# Mutating a helical minibinder against an alpha/beta hydrolase

A lone asparagine is the only strand residue in the binding site of this alpha/beta hydrolase fold protein from Pseudomonadota; helices and loops supply the rest. All structures and binding effects described here are computed and would need testing in the laboratory.

Target sequence: MGRDVEVRLTKSAAGWPVYHTAPFAHPDIGNYVLFLHGGGFINEIVRAHWRFVAYLNRHAGIRCVVPIFPLAPGAIAKDVVPATGELLRKLLEDAGPAKVTVIGNSAGANLGLAAAQWLRDAGYRQPDGLVLISPGLEASVSRAEQIEIAARDPLQDIPGIVEAGRIYAGDLGLAHPYVSPLNGDFHGLAPMTVFSGTHDLLYPDSVDLAAKARAAGVPVELHLRRGQPHNYAGMPTPEGRQARAIILRVLAQGLA

Starting binder, 84 residues: MVEELISRLLKKAEKLIKLLKDSSDDDDEAKDFLEYIIKNLIKQALLYLKKVSDDPEDEEKFLKYANKLQKKTIKKFMKFRRKS

Modelled complex:
């Protein structure tokens, strides 16, 4: 995290540890990001995620809220989605005039979209935006197109992704919108910025997301990067740096 | 079965090293990303193995080789980055 980032720890209503990170010089100034880490619902937050959070604190001048949500199989979608939605609801209430953006990568992007749908269904206010990094949004991963892409995906295989999703789904099943928010209703959701590489077997979910959200009247800024792999926006590469510059613009200005 | 899964992990690890060889000069940043992806790959492969195999020796064997693969991949990447 570094010495220029202030860190504070609280607990959510569900009892989750929640880290609050901010620029040390101005810890009470700026908009909020709720950051939801990836890891297939089964792996913990790691240093790569914390590097990204610190990057946002330093370069966007924003405050990050980082819940350490429990992992499958110990906690599953029926518990995790509503609890994340409630945490987001409370952050929106506490933020007052400050903007709140949800950012998630991979499984965290899935959770962020599901939580936004949960808020909408419960009649609560939306966040000011969603930033979805390499989302996986339909957990069966069963389209013929995805099978073809898997042959050229350098980082993922379908069977492991599906099994992680099955464990996270529990009795809800893979099709349930808590697990596969691509199957949910998109009316009334926050504007979205989406990053996917074409060598990510999950990228067809982002294409379908953009189509469904736009049909429901939701603005979508879709960045499909040719040749890029899963989570490219977090990679220490020119393409990753370009994606993160777009994220900083979105946090400062909103969708284009 | 275990051997096939480990072979697939090795191929993925080699591709990951190549993807990161031209990354930033911050070797710790690149290392942290590599560790993130490899942990995810190993855990997902393990979940699949548990679904398709009832033999507890398969899980033990897989974890032994996967841990070695993770350590070797990180070392190989760090050596690759230090060449001049």
């Amino acid at each position: 995290m570094g010495r220029d980032v202030e860190v504070r720890l609280t607990k959510s209503a569900a009892g989750w540890p929640v880290y609050h990170t901010a620029p040390f010089a101005h810890p009470d100034i700026g908009n909020y990001v709720l950051f939801l880490h990836g890891g297939g619902f089964i792996n913990e937050i790691v240093r790569a995620h914390w590097r990204f959070v610190a990057y946002l604190n330093r370069h966007a001048g924003i405050r990050c809220v980082v819940p350490i949500f429990p992992l499958a199989p110990g906690a599953i979608a029926k518990d995790v989605v509503p609890a994340t939605g409630e945490l987001l609801r409370k952050l929106l209430e506490d933020a007052g005039p400050a903007k709140v953006t949800v950012i998630g990568n991979s499984a965290g992007a899935n959770l962020g979209l599901a939580a936004a749908q949960w808020l909408r269904d419960a009649g609560y206010r939306q966040p000011d935006g969603l930033v979805l990094i390499s989302p996986g949004l339909e957990a069966s991963v069963s389209r013929a197109e995805q099978i073809e892409i898997a042959a050229r995906d350098p980082l993922q295989d379908i069977p492991g992704i599906v099994e992680a999703g099955r464990i996270y789904a529990g009795d809800l099943g893979l099709a349930h919108p808590y697990v596969s928010p691509l199957n949910g209703d998109f009316h009334g959701l926050a504007p979205m910025t989406v990053f996917s590489g074409t060598h990510d077997l999950l990228y067809p979910d982002s294409v379908d997301l953009a189509a469904k959200a736009r049909a429901a009247g939701v603005p979508v800024e879709l960045h499909l990067r040719r040749g890029q792999p899963h989570n490219y926006a977090g990679m220490p590469t020119p393409e990753g740096r370009q994606a993160r510059a777009i994220i900083l613009r979105v946090l400062a200005q909103g969708l284009a | 079965m275990v051997e096939e899964l480990i072979s697939r992990l090795l191929k993925k690890a080699e591709k990951l090293i190549k993807l990161l060889k031209d990354s930033s000069d911050d070797d710790d940043e690149a290392k942290d990303f590599l560790e993130y992806i490899i942990k995810n790959l190993i855990k997902q492969a393990l979940l699949y193995l548990k679904k398709v195999s009832d033999d507890p020796e398969d899980e033990e064997k897989f974890l032994k080789y996967a841990n070695k693969l993770q350590k070797k991949t990180i070392k190989k990447f760090m050596k690759f980055r230090r060449k001049s």

The binder meets the target through its first two helices and the loop between them. Each trial mutates the working design, the best sequence so far. Mutated positions always belong to the binder, and target residues are marked as such.

## Trial 1

Changing K to S at position 15 and E to I at position 29 is predicted to weaken binding greatly. S15 in helix 1 still rests against target P154, and I29 in helix 2 against target R51 and P236. Removing an acid beside that arginine may be costly, and binder D26 also loses its salt bridge to it, but neither mutation is tested alone.

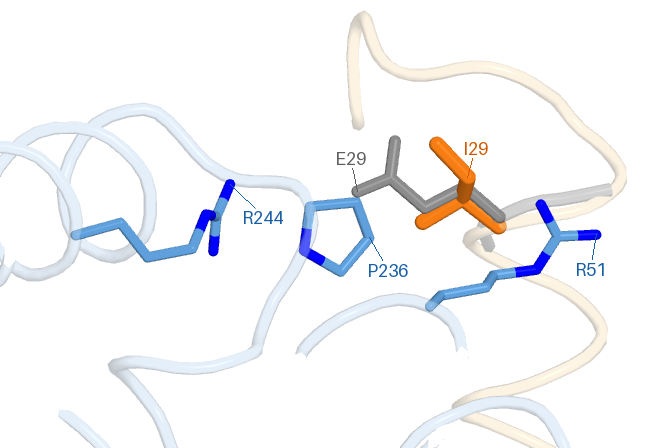
E to I at position 29 near target R51, P236 and R244, with the old side chain gray, the new one orange and target residues blue. Here and below, any dashes link polar atoms that lie close in one sampled model; the text follows the consensus of the predictions, so the two can differ.

## Trial 2

R to P at position 8, K to Q at position 12, I to Y at position 37 and L to Q at position 47 together underperform badly in silico. Both helix 1 salt bridges to target D157 disappear, as do the hydrogen bonds from K12 to the target backbone. Proline may also disturb the helix. Q47 keeps only target I167 from the leucine's largely hydrophobic patch, and a new hydrogen bond from Y37 to the backbone of target H230 apparently cannot compensate.

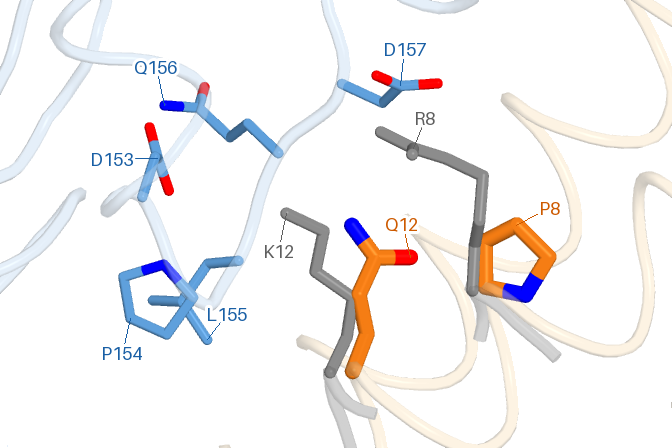
R to P at position 8 and K to Q at position 12, beside target D153 through D157.

## Trial 3

With E to A at position 29, F to I at position 33, E to A at position 35 and Y to K at position 48, predicted binding is about unchanged. A29 retains target R51 and P236, so an acid is not essential here. I33 touches only target M235, and A35 gives up the salt bridge to target R47. K48 pairs with target D157 while binder R8 lets go of it, so gains and losses may cancel. The starting sequence remains the working design.

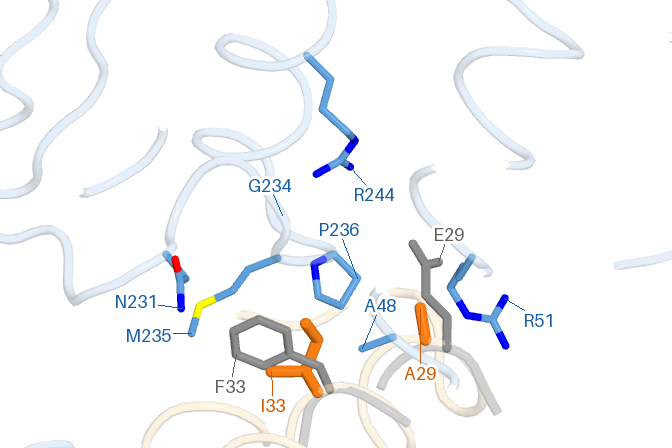
F to I at position 33 and E to A at position 29, near target R51, M235 and P236.

## Trial 4

The combination of L to I at position 19, L to K at position 20, E to Y at position 29 and Y to Q at position 48 comes out far behind in the prediction. I19 shifts from target P154, L155 and P229 to M235, while Q48 stays on target P159. Y29 gains a hydrogen bond to the backbone of target G234, but binder K20, S23 and S24 all lose the hold on target P236. Loosening around this proline is a plausible cause.

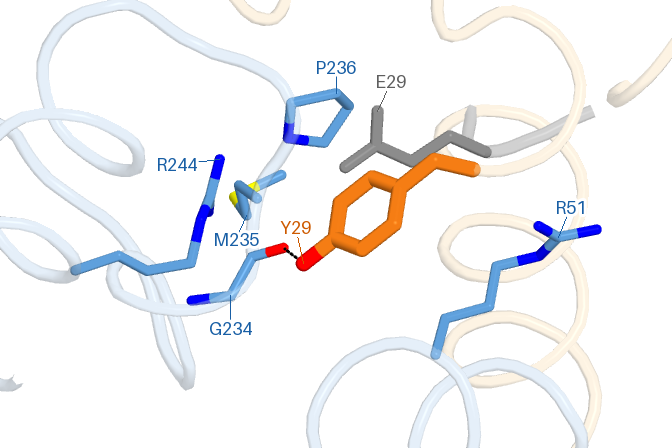
E to Y at position 29, with target R51, G234, M235, P236 and R244.

## Trial 5

Predicted binding is much weaker after E to D at position 29, D to E at position 32, E to D at position 35 and L to F at position 41. The acid swaps preserve charge but alter reach: D29 pairs with target R51 but leaves P236, and neither E32 nor D35 keeps a salt bridge to target R47. F41 moves from target L155 to the more polar Q156 and D157. Side-chain length may matter as much as charge along this helix.

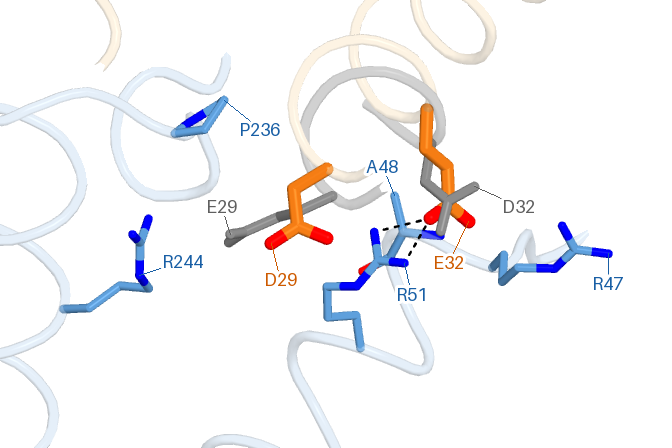
D to E at position 32 and E to D at position 29, near target R47, A48 and R51.

## Trial 6

A variant with S to D at position 24 and F to T at position 33 is inferior by the score. In the binder's loop, D24 keeps the backbone hydrogen bond to target P236 and adds a salt bridge to target R241. T33, however, gives up the ring's contacts with target N231, G234, M235 and P236. A small polar residue may suit this mostly nonpolar surface poorly, although binder K12 also loses its salt bridge.

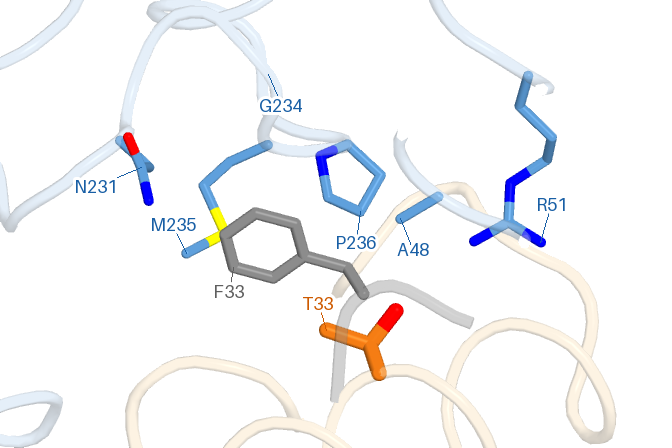
F to T at position 33, with target N231, G234, M235 and P236.

## Trial 7

Together, L to I at position 19 and L to V at position 47 are predicted to strengthen binding. I19 keeps target P154 and exchanges L155 and P229 for M235. V47 retains target I42, E163 and I167 but no longer reaches A164. Both residues stay hydrophobic and may simply fit better, though the contacts offer no clear explanation. Both mutations enter the working design.

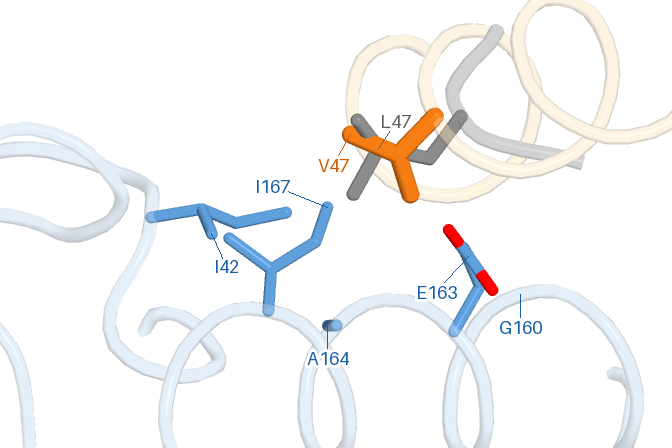
L to V at position 47, among target I42, E163, A164 and I167.

## Trial 8

Replacing Y with H at position 36 and Q with L at position 44 underperforms in silico. Y36 lies against target V46, A48 and H49 and hydrogen-bonds to N105, the site's strand asparagine; the shorter histidine keeps only V46. L44 adds target I42 to its contact with G160, which suggests that the cost lies mainly in the emptier pocket at position 36.

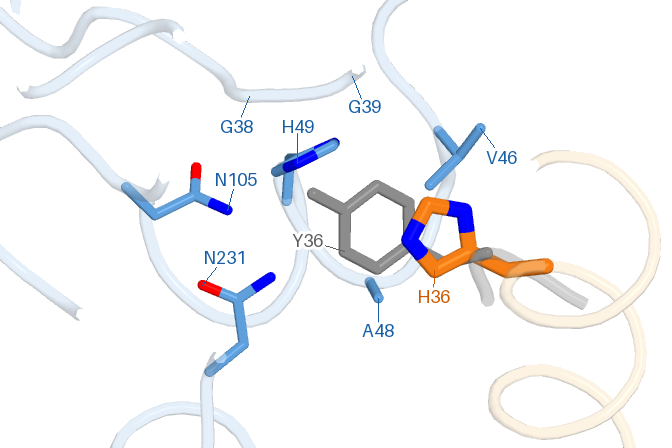
Y to H at position 36, near target V46, A48, H49 and N105.

## Trial 9

S to D at position 24, D to F at position 26, E to Y at position 29 and Y to T at position 36 are jointly predicted to weaken binding sharply. D24 pairs with target R241 but loses the backbone hydrogen bond to P236. F26 finds no lasting partner, and Y29 stays on target R51 and P236. Like histidine, T36 reaches only target V46, so an underfilled pocket and a looser binder loop may both contribute.

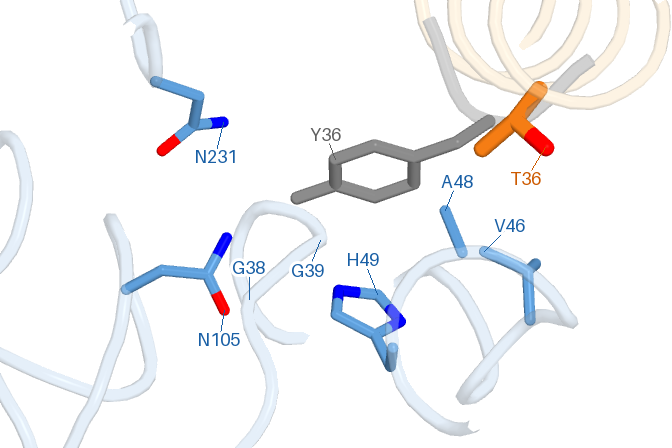
Y to T at position 36, with target V46, A48, H49 and N105.

## Trial 10

Mutating Y to W at position 36 and Y to L at position 48 leaves the design behind in the prediction. L48 preserves the contact with target P159. W36 touches target V46, A48, H49, N105 and N231, but the hydrogen bond is gone and binder F33 loses target N231. The larger ring may crowd the pocket, so wider contact need not mean a better fit.

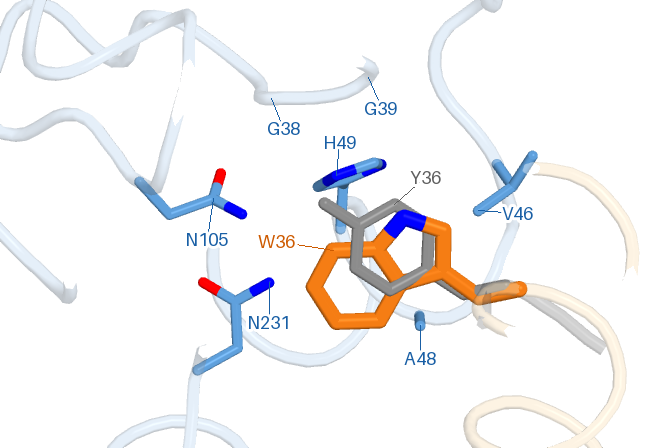
Y to W at position 36, among target V46, A48, H49, N105 and N231.

## Trial 11

A design carrying I to V at position 19, D to H at position 32, V to I at position 47 and K to R at position 51 is far inferior by the score. V19 loses target M235, and I47 loses target I42. H32 keeps only target R47, forfeiting the salt bridge to R51. Binder R51 still pairs with target E163 but now presses against the like-charged target R166. Any of these could contribute.

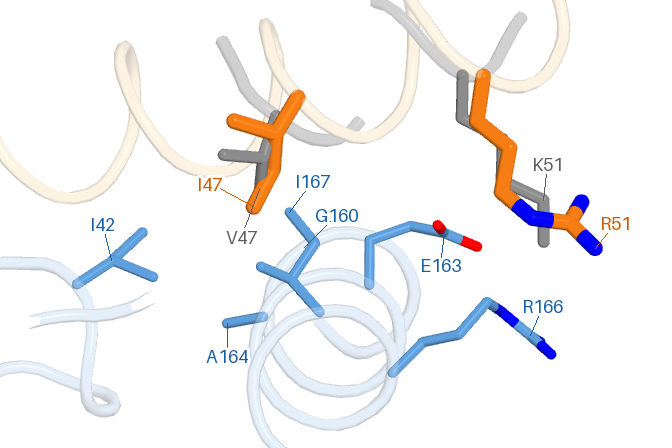
V to I at position 47 and K to R at position 51, near target I42, E163, R166 and I167.

## Trial 12

Y to M at position 36 with F to I at position 80 makes no appreciable difference to predicted binding. Position 80, in helix 3, has no stable contact with the target. M36 covers target V46, A48 and H49 without bonding to N105, which suggests that filling the pocket without crowding it matters more than the hydrogen bond. Neither mutation is kept.

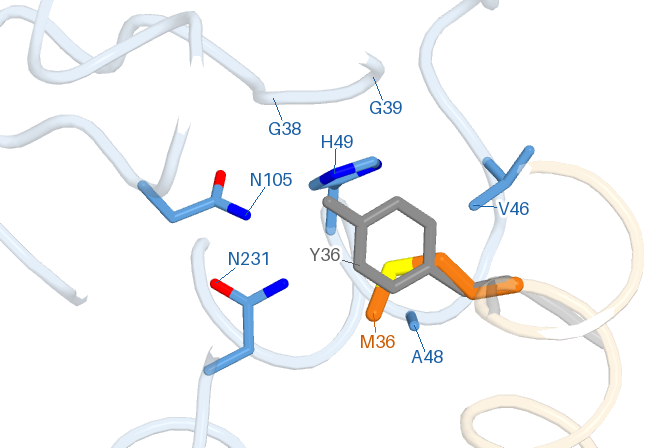
Y to M at position 36, beside target V46, A48, H49 and N105.

## Trial 13

Predicted binding is weaker with A to K at position 30 and D to V at position 32. K30 makes fuller contact with target P236. V32 sits against target R47, A48 and R51 as the aspartate does, but cannot form its salt bridge. Binder D28 picks up a bridge to target R51, yet a nonpolar group between two arginines probably remains a poor match.

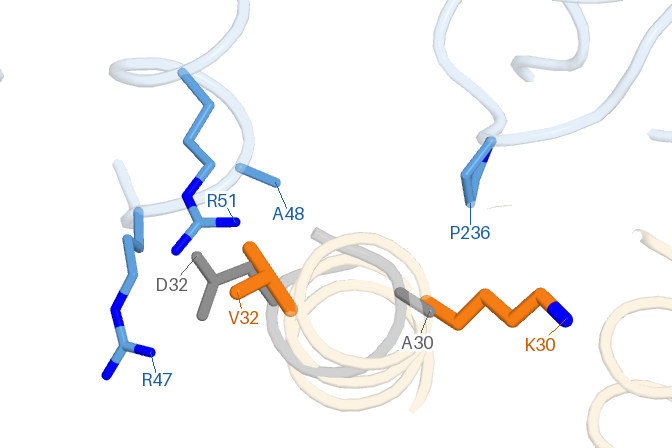
D to V at position 32 and A to K at position 30, with target R47, A48, R51 and P236.

## Trial 14

The pairing of K to L at position 12 and D to S at position 32 underperforms in silico. L12 retains target L155, but has no amine to bridge to D157 or bond to the backbone of D153 and Q156. S32 hydrogen-bonds to target R47 while losing the salt bridge to R51. Each mutation removes a complementary charge, and either could explain the decline.

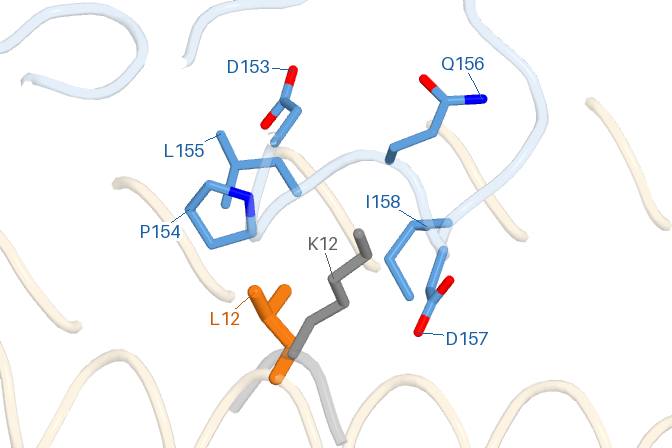
K to L at position 12, beside target D153 through I158.

## Trial 15

K to S at position 15, F to V at position 33, N to D at position 40 and Q to F at position 44 collectively outperform the working design in silico. S15 stays on target P154, D40 keeps the hydrogen bond to target N43, and V33 touches only target P236. F44 extends from target G160 to G40, I42 and A164, where glycine and alanine leave room for a flat ring. That packing is a plausible source of the gain, though it is not isolated. All four mutations are carried forward.

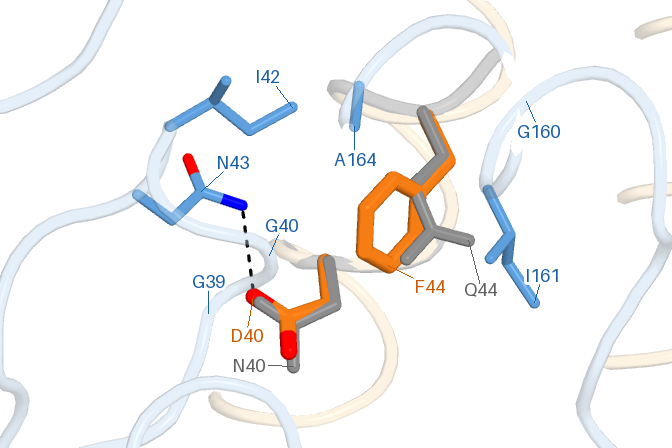
Q to F at position 44 and N to D at position 40, near target G40, I42, N43, G160 and A164.

## Trial 16

After D to E at position 25 and K to I at position 31, the design comes out level in the prediction. Neither the loop position nor the helix 2 position holds a lasting contact with the target, before or after, which fits the neutral result. The working design stands.

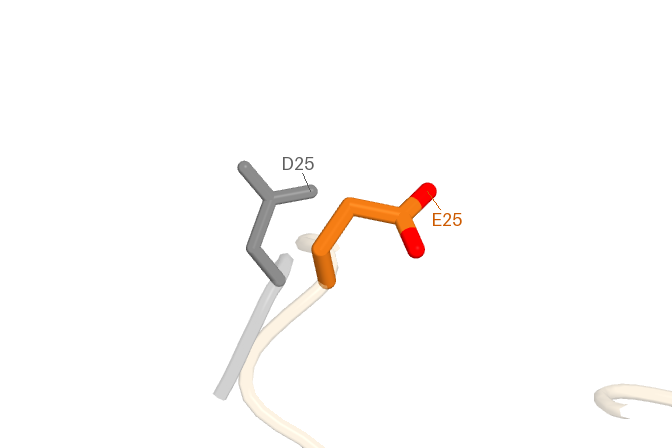
D to E at position 25, with no target residue near enough to be drawn.

## The final design

The best design is that of trial 15, which also carries the mutations of trial 7. Its interface is modelled with confidence, and its predicted binding is much stronger than that of the starting binder.

Final sequence: MVEELISRLLKKAESLIKILKDSSDDDDEAKDVLEYIIKDLIKFALVYLKKVSDDPEDEEKFLKYANKLQKKTIKKFMKFRRKS

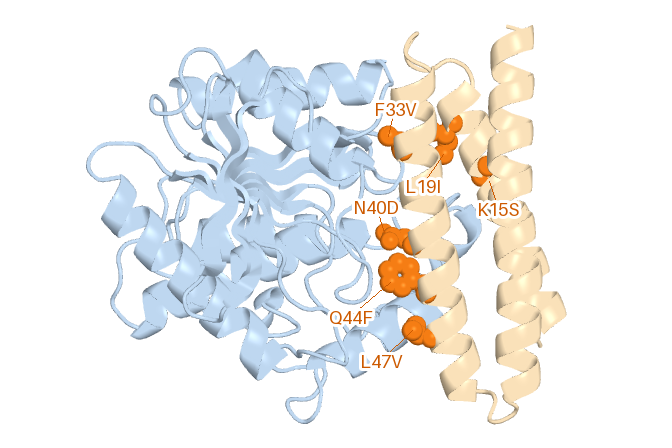
The final complex, with the target pale blue, the binder pale orange and side chains that differ from the start as orange spheres.

## What the target wants

Because every trial combines mutations, preferences at single positions are inferences. The predictions favor lysine at binder position 12, facing target D157 and the neighboring backbone, and aspartate at position 32, beside target R47 and R51. Every variant that replaces either falls behind. Position 36 appears to need a side chain that fills the pocket at target V46, A48 and H49: tyrosine or methionine serves, whereas variants with histidine, threonine or tryptophan fare worse.

The favored design also places isoleucine at position 19 against target P154, phenylalanine at position 44 over target G40 and G160, and valine at position 47 against target I42 and I167. Position 33 tolerates smaller hydrophobic residues, while L20 and the backbone of S24 hold target P236. The predictions argue against loosening that hold, putting proline in helix 1, introducing polar residues at positions 33 and 47, or assuming that acids of different length are interchangeable.